The target was a CARD domain-containing protein from Saganbacteria.

Target sequence: MADNDAIIKLQEDIKRFLEVYQVLSPEGKAQFEAQMAGAIKDRDEKTKKLYQALLQAAKDGREIEEAIEEMKKASSS

Starting antibody Fv, with the heavy chain (HC) and light chain (LC) each numbered sequentially: VH: QVQLQQSGPELVKPGVSVKISCKASGYTFTRYKMYWVKQRPGQGLEWIGWINPRKGSTKYNEKFKGKATLTADTSSSTASMQLSSLTSEDSAVYFCARNTSFGFLYWGQGTSVTVSS VL: DIVLTQSPASLAVSLGQRATISCRASESLYFLGFDYLNWYQQKPGQPPKLLIYRASTLQSGIPARFSGSGSRTDFTLTINPVEADDVATYYCQQLLYIPFTFGSGTKLEIK

The two are predicted to dock like this:
């Protein structure tokens, strides 16, 4: 897989994450956060940090484009 | 106790605009987005967009950009949708809806818009 | 846009029998542990009524004779046993990809 394909996949995951989070009621957001924490607990530290940063961006109400730029920076380190 | 009360039916001529209101009660209006859905007779359901009443921010289905304008008035707990430059294709029942968890549990009763010459 | 293809378009079943309605998504609706597929019932002159969310979770207040199954692209609503009150049109809906989309509907009748 080329690095461009991985970057495109990450951008789509970020977009999907933020869009899903915005659909959810406050109660649904709590359920989503609990599910995500369980789903990522055994993943590598880079992946955990990425999703934690995504969750914080979603809670802060950041725009999708702004969040994508921040996640690109995080994923490149 | 959650109720979404929509404005009454509209019979209008082509080319005008109409504004449909959705008054919310029984919950904290600013904590939940308001969604709008179109249903033409004998056809399915189309999502139009949502509005965040606290921020006033919106998201539209691209098909409805330029057609629909979503607003919210937090002082009256009322979301509104304006439909512009009406044509016969805009004749439909329009719903407001509020999500819960992962779906749309609460719906307004629907507002029928009929565009005729 | 995600296309949700429902089948059949209409269905006639006898009281007490099983009704099965299919919804197929043009892309996977699975993301981070959930399938973002909902089912609604709609009777004439009424708004849609939420039956099932996240593919298989029964909404509070909905009878247990409604159930949802499937994952990713293939989903099923099952009504067993069918009762007279179930005459309606049924829609699937996805909430993962903007624009959010609905299936074309399945009309259930009693024969």
């Amino acid at each position: 897989m080329a690095d461009n394909d991985a970057i495109i996949k990450l951008q789509e995951d970020i977009k999907r994450f933020l869009e899903v989070y915005q659909v959810l009621s406050p109660e649904g957001k709590a359920q989503f956060e609990a599910q995500m924490a369980g789903a990522i607990k055994d993943r590598d530290e880079k992946t955990k940090k990425l999703y934690q940063a995504l969750l914080q961006a979603a809670k802060d109400g950041r725009e999708i484009e702004e969040a994508i730029e921040e996640m690109k920076k995080a994923s490149s380190s | 106790q959650v109720q979404l009360q929509q404005s009454g039916p509209e019979l209008v001529k082509p080319g005008v605009s109409v504004k449909i209101s959705c008054k919310a009660s029984g919950y904290t209006f600013t904590r939940y987005k308001m969604y709008w859905v179109k249903q033409r007779p004998g056809q399915g359901l189309e999502w139009i967009g949502w509005i965040n009443p606290r921020k006033g921010s919106t998201k539209y289905n691209e098909k409805f950009k330029g057609k629909a304008t979503l607003t919210a008035d937090t002082s009256s707990s009322t979301a509104s949708m304006q439909l512009s430059s009406l044509t016969s294709e805009d004749s439909a029942v329009y719903f407001c809806a509020r999500n819960t968890s992962f779906g749309f549990l609460y719906w307004g009763q629907g507002t029928s818009v009929t565009v005729s010459s | 846009d995600i296309v949700l293809t429902q089948s059949p378009a209409s269905l006639a079943v006898s009281l007490g029998q099983r009704a099965t309605i299919s919804c197929r998504a043009s892309e996977s609706l699975y993301f981070l542990g959930f399938d973002y597929l909902n089912w609604y019932q709609q009777k004439p002159g009424q708004p849609p009524k939420l039956l099932i969310y996240r593919a298989s979770t029964l909404q509070s207040g909905i009878p247990a004779r409604f159930s949802g199954s499937g994952s990713r692209t293939d989903f099923t609503l099952t009504i067993n046993p069918v009762e007279a009150d179930d005459v309606a049109t049924y829609y699937c809906q996805q909430l993962l990809y903007i624009p959010f989309t609905f299936g074309s509907g399945t009309k259930l009748e009693i024969k």

All structures, and all judgments of whether binding rose, fell or held steady, came from computation rather than measurement.

Trial 1 introduced LC L96E into the starting design, which served as the first reference, and computed binding went down sharply. LC L96, in CDR-L3, had rested against target R16. Although glutamate can pair with arginine, the variant could not be placed reliably on the target, so its contacts were unknown. The position may have needed a nonpolar side chain more than a complementary charge, and leucine was retained.

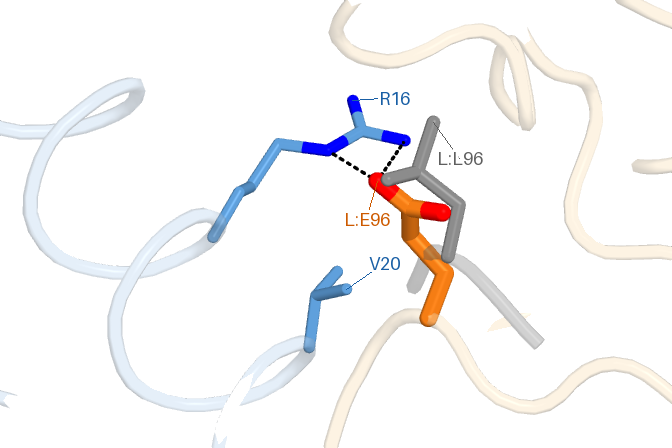
LC L96E beside target R16 and V20, with the old side chain in gray, the new one in orange and target residues in blue. Each close-up shows one of several predicted models, with close polar atoms joined by dashes; the text counts only contacts that most of the models share.

In trial 2, LC F31W left predicted binding essentially unchanged. The CDR-L1 phenylalanine had lain against target R16 and F17. Tryptophan kept both contacts, extended to target V20 and F32, and formed a hydrogen bond with target D13. This broader footprint brought no advantage, for reasons the contacts did not reveal, and the reference stayed as it was.

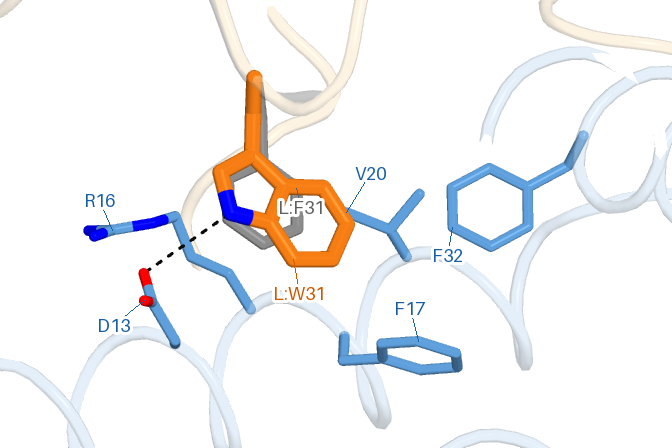
LC F31W with target D13, R16, F17, V20 and F32.

LC L95I, in trial 3, was predicted to improve binding and was carried forward. Both leucine and isoleucine only grazed target V23 from this CDR-L3 position, so direct contact did not explain the gain. Isoleucine branches closer to the backbone, and it may have steadied the loop or fitted better among neighboring antibody residues.

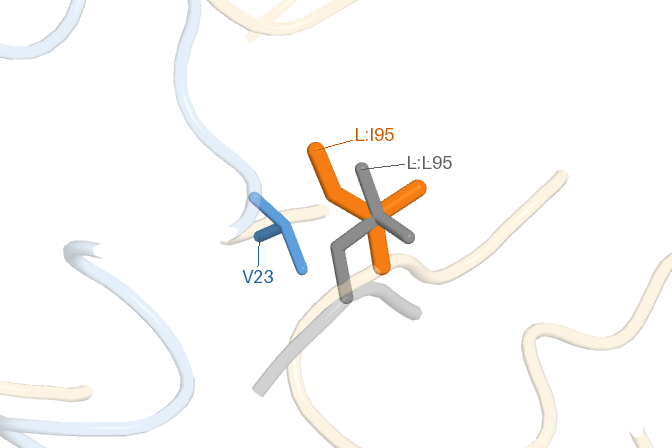
LC L95I near target V23.

Trial 4 tested HC S101D, and the modelled interaction became much weaker. In the reference, this CDR-H3 serine was hydrogen-bonded to target Q31 and, through its backbone, to target S25. The aspartate variant yielded no dependable binding geometry. Exchanging a small neutral hydroxyl for a charged group apparently did not suit the loop as it then stood, and the replacement was dropped.

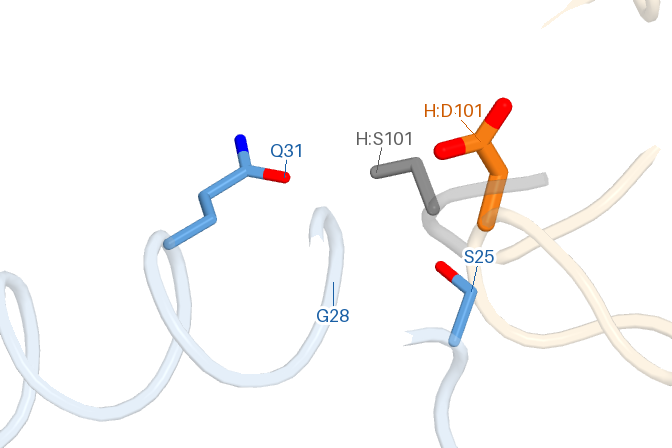
HC S101D with target S25, G28 and Q31.

With HC T100W in trial 5, computed binding went up. The CDR-H3 threonine had made only marginal contact with target S25, whereas tryptophan lay against target E27. The large indole ring probably reached a part of the helix surface that threonine was too short to cover. This design, which also carried LC L95I, became the reference.

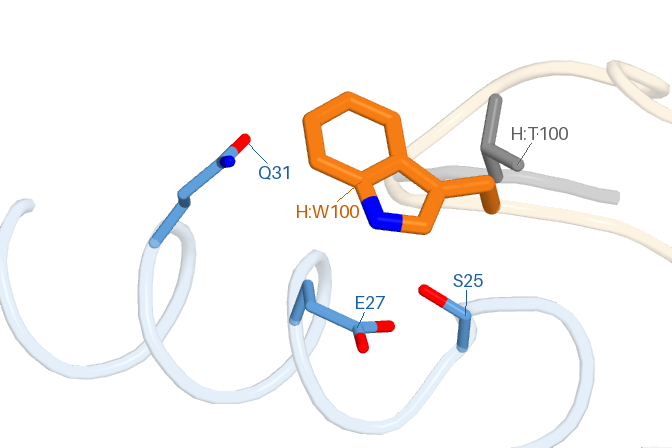
HC T100W with target S25, E27 and Q31.

Trial 6 examined LC F31Y, which performed about as well as the reference in silico. Tyrosine preserved the phenylalanine's contacts with target D13, R16 and F17, reached target F32, and formed hydrogen bonds with the side chain and backbone of D13. Elsewhere, LC L32 exchanged target M36 for Y51, LC I98 gained target E19, and LC F34 lost target F32. These shifts may have offset one another, and phenylalanine was kept.

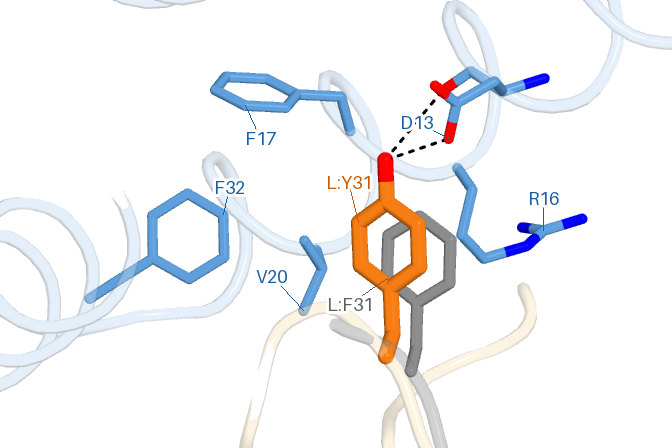
LC F31Y among target D13, R16, F17, V20 and F32.

HC N99G, the replacement in trial 7, was expected to reduce affinity greatly and was not adopted. The CDR-H3 asparagine had formed a hydrogen bond with the backbone of target V23 and sat against target S25, in the short loop between two helices. With glycine, the complex could not be modelled with confidence. Loss of the anchoring side chain, perhaps together with added loop flexibility, was a likely cause.

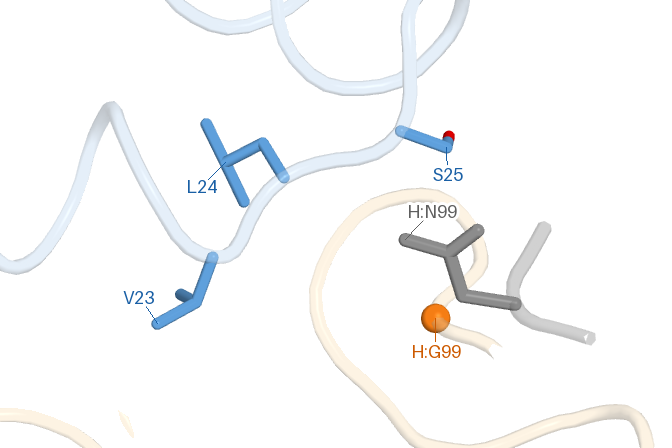
HC N99G beside target V23, L24 and S25.

In trial 8, LC G33P underperformed the reference in silico. Glycine at this CDR-L1 position had only brushed target Q35, while proline settled against both target F32 and Q35. However, the adjacent LC L32 lost target F17 and F32, and HC F102 lost target Q31. The constrained proline backbone may have reshaped the loop at the expense of more useful hydrophobic packing. Glycine remained in place.

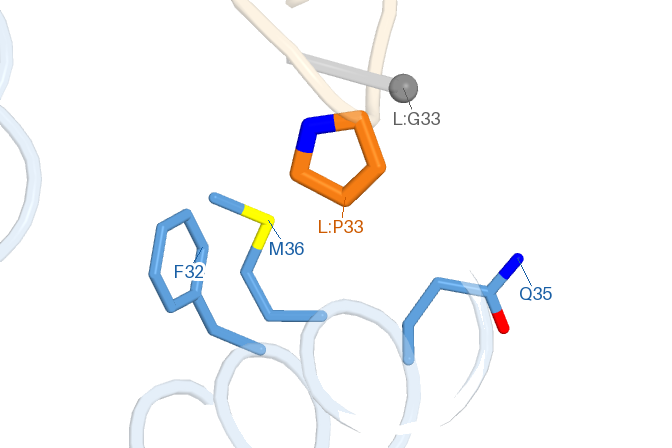
LC G33P with target F32, Q35 and M36.

Trial 9 combined two replacements, HC N99S/LC L32F, and computed binding fell steeply. Serine lacked the asparagine's hydrogen bond to the target V23 backbone and scarcely reached V23 or S25. In CDR-L1, leucine had contacted target F17, F32 and M36, but phenylalanine retained only M36. Serine may have been too short and phenylalanine too bulky, although their separate effects could not be resolved. Neither was kept.

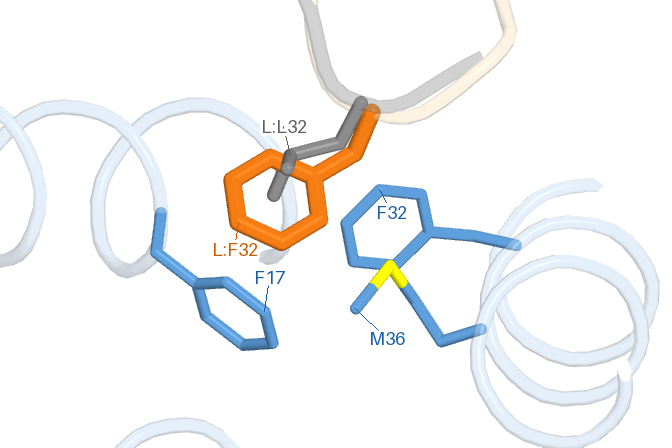
LC L32F with target F17, F32 and M36.

LC Y53F, in trial 10, made no appreciable difference to the modelled interaction. This framework position lay at the edge of the interface, where either ring only skimmed target Q31. LC I98 picked up a contact with target E19, but the tyrosine hydroxyl appeared to matter little, and the reference was unchanged.

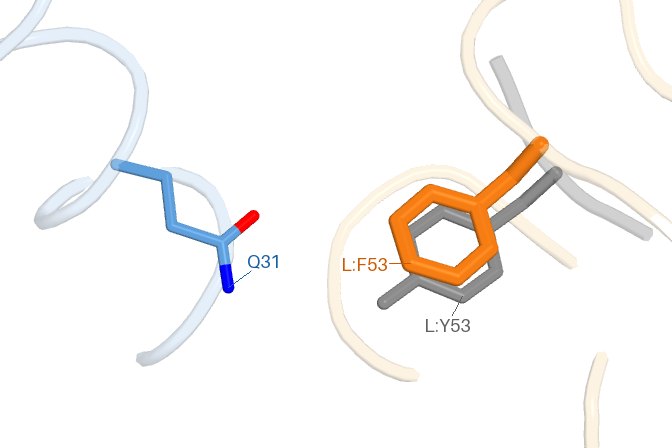
LC Y53F near target Q31.

Trial 11 introduced LC L32M, which was expected to preserve affinity. Methionine engaged target F17, F32 and M36, just as leucine had. A flexible nonpolar side chain of similar size thus seemed to fit this hydrophobic patch equally well. With no clear gain, leucine stayed in the reference.

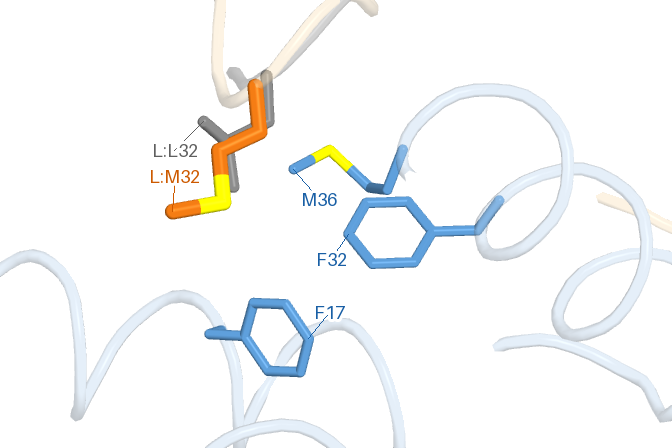
LC L32M beside target F17, F32 and M36.

In trial 12, LC I95K was predicted to impair binding severely. Isoleucine had made only slight contact with target V23, yet the lysine variant had no reliable bound arrangement. Together with the earlier preference for isoleucine over leucine, this suggested a closely fitted nonpolar site in CDR-L3 that could not readily house a long, charged side chain. Isoleucine was retained.

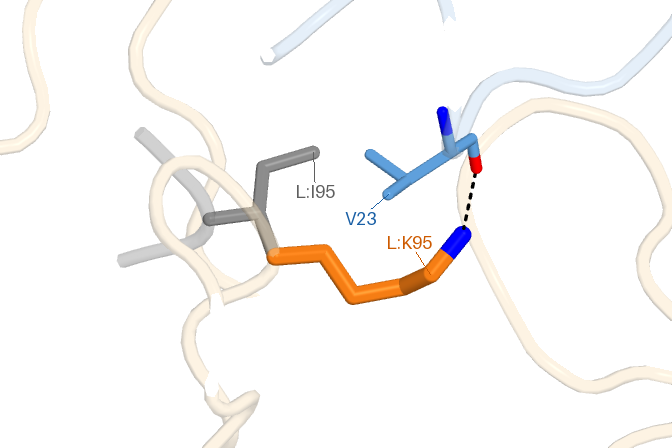
LC I95K near target V23.

Trial 13 applied HC S101D to the current reference, and the modelled interaction got stronger. Aspartate maintained the backbone hydrogen bonding to target S25 and lay against target G28. The serine's hydrogen bond to target Q31 disappeared, as did the contact between HC F102 and Q31, so the contacts alone did not account for the gain.

The same replacement had been strongly unfavorable in trial 4, and the only sequence difference between the two backgrounds was HC T100W. The neighboring tryptophan may therefore have positioned CDR-H3 so that aspartate could be accommodated. HC S101D joined the reference.

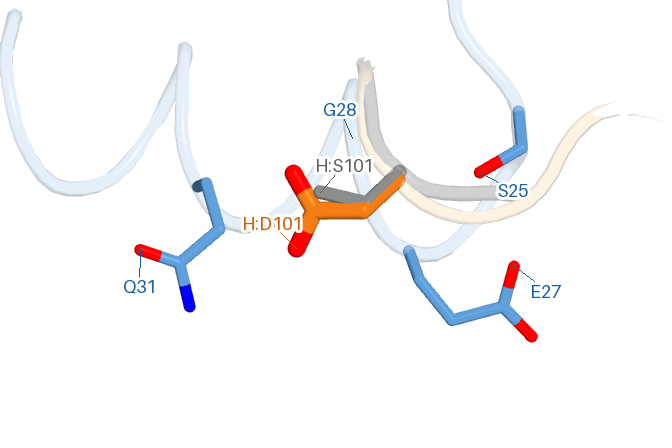
HC S101D with target S25, E27, G28 and Q31.

LC Y36H followed in trial 14, and computed binding dropped markedly. The CDR-L1 tyrosine had leaned on target V20, whereas the histidine variant gave no trustworthy model of the complex. A smaller, more polar ring was plausibly a poor substitute against the nonpolar valine, and the replacement was discarded.

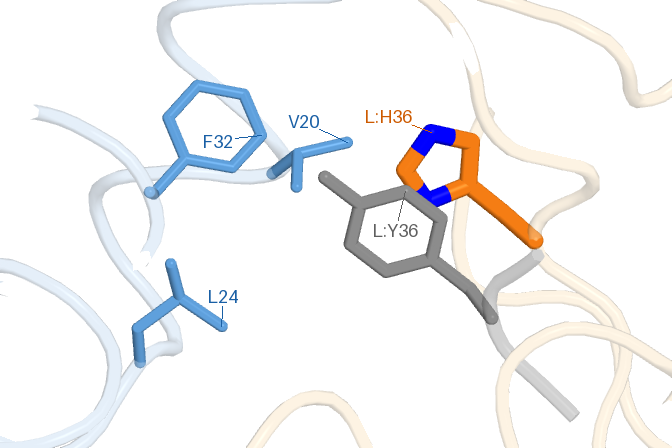
LC Y36H with target V20, L24 and F32.

In trial 15, LC D35L/F100L outperformed the reference in silico and took its place. Position 35, in CDR-L1, had no persistent target contact as either aspartate or leucine. Position 100, in CDR-L3, met target V23 both before and after the change. Around them, HC W50 and LC I95 gained packing against V23, while LC L96 gained target V20 and lost a backbone hydrogen bond to target R16.

The smaller residue at LC position 100 may have let the antibody close more tightly around V23, or removal of the charge at LC position 35 may have helped indirectly. Neither replacement was tested alone, so the gain could be assigned only to the pair.

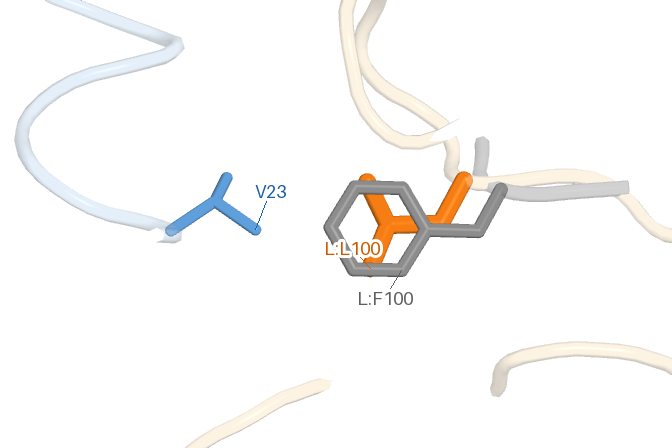
LC F100L beside target V23.

Trial 16 tested HC F102R, which was expected to reduce affinity. The CDR-H3 phenylalanine had covered target L24 and G28. Arginine still touched L24 and formed hydrogen bonds with the G28 backbone and target Q31, but LC L100 lost its contact with target V23. The new polar bonds apparently did not compensate for losing a flat, nonpolar ring over the glycine, and phenylalanine was kept.

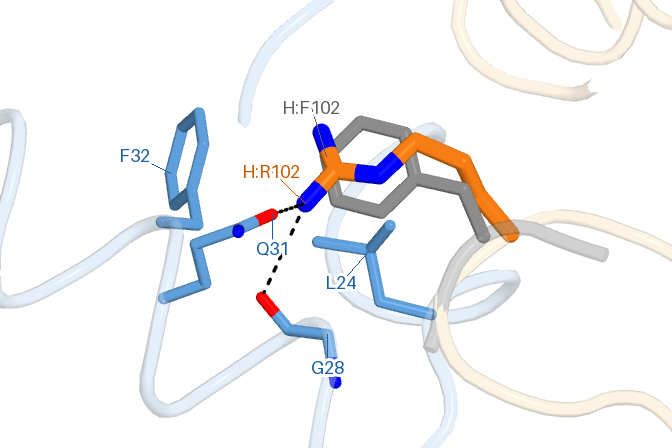
HC F102R with target L24, G28, Q31 and F32.

With HC F102Y in trial 17, the modelled interaction became weaker. Tyrosine preserved the contacts with target L24 and G28. Hydrogen bonds appeared between HC D101 and target Q31, and from the backbones of LC L96 and I98 to target R16 and E19, respectively, while LC F34 lost contact with Q31. These changes did not clearly explain the result, though a cost for burying the hydroxyl would be consistent with the arginine trial. The reference was unchanged.

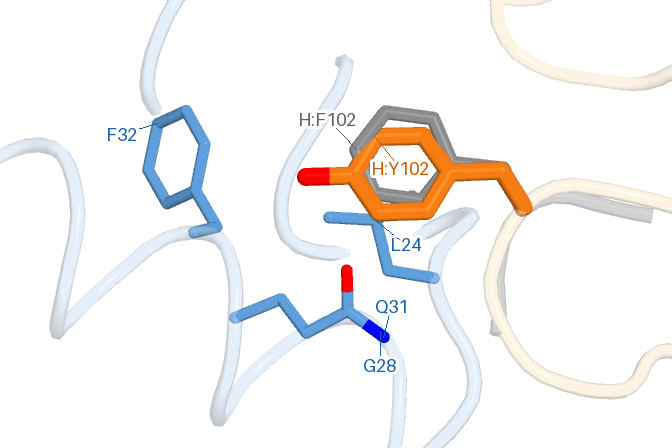
HC F102Y beside target L24, G28, Q31 and F32.

LC Y36D, in trial 18, was predicted to impair binding and was not adopted. Tyrosine had rested on target V20, which the short aspartate hardly reached. LC F31 gained target F32 and LC L96 regained its backbone hydrogen bond to target R16, while LC F34 lost target Q31. As with histidine, a smaller polar residue seemed ill suited to covering V20.

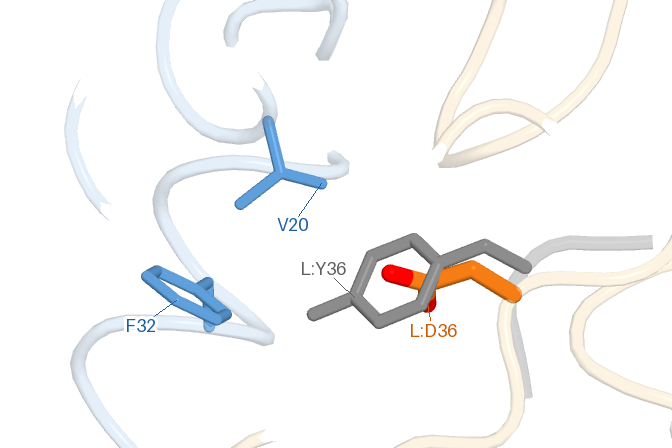
LC Y36D with target V20 and F32.

The best design overall was the one from trial 15, which carried HC T100W/S101D and LC D35L/L95I/F100L. It far outperformed the starting antibody in silico, and its interface was modelled with confidence.

Final sequence: VH: QVQLQQSGPELVKPGVSVKISCKASGYTFTRYKMYWVKQRPGQGLEWIGWINPRKGSTKYNEKFKGKATLTADTSSSTASMQLSSLTSEDSAVYFCARNWDFGFLYWGQGTSVTVSS VL: DIVLTQSPASLAVSLGQRATISCRASESLYFLGFLYLNWYQQKPGQPPKLLIYRASTLQSGIPARFSGSGSRTDFTLTINPVEADDVATYYCQQILYIPLTFGSGTKLEIK

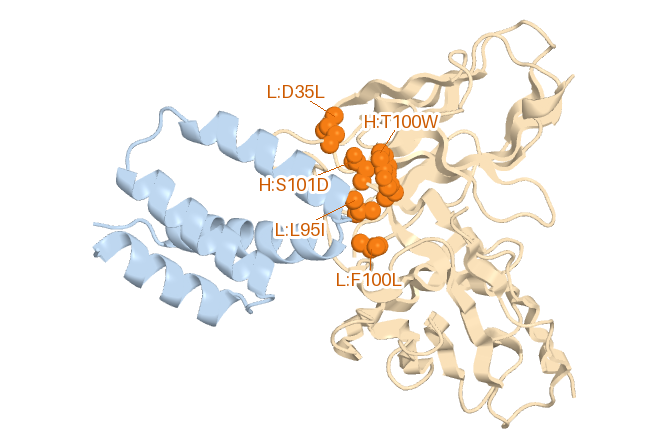
The whole final complex, with the target in pale blue, the antibody in pale orange and side chains that differ from the start as orange spheres.

Taken together, the predictions favored a binder that combined polar anchoring around target Q22 to S25 with nonpolar coverage of the flanking helices. HC K33 hydrogen-bonded to target Q22, HC Y35 and N99 to the target V23 backbone, and the HC D101 backbone to target S25. Aromatic side chains covered the adjoining surface, with HC Y32 and W100 at target E27 and HC F102 over target L24 and G28. Aspartate was preferred at HC position 101 only with tryptophan beside it.

On the light chain, the models favored aliphatic residues in CDR-L3, with LC I95 and L100 at target V23 and LC L96 at target R16 and V20, although LC L100 was assessed only alongside LC L35. In CDR-L1, they favored tyrosine at LC position 36 against target V20, and leucine or methionine at LC position 32 against target F17, F32 and M36. Phenylalanine, tyrosine and tryptophan served about equally at LC position 31.

The predictions argued against the charged residues tried at LC positions 95 and 96, smaller polar residues at LC position 36, proline at LC position 33, removal of the HC N99 side chain, and added polarity at HC position 102. Extra hydrogen bonds alone did not raise computed binding, which appeared to depend more on keeping the existing anchors and a close nonpolar fit.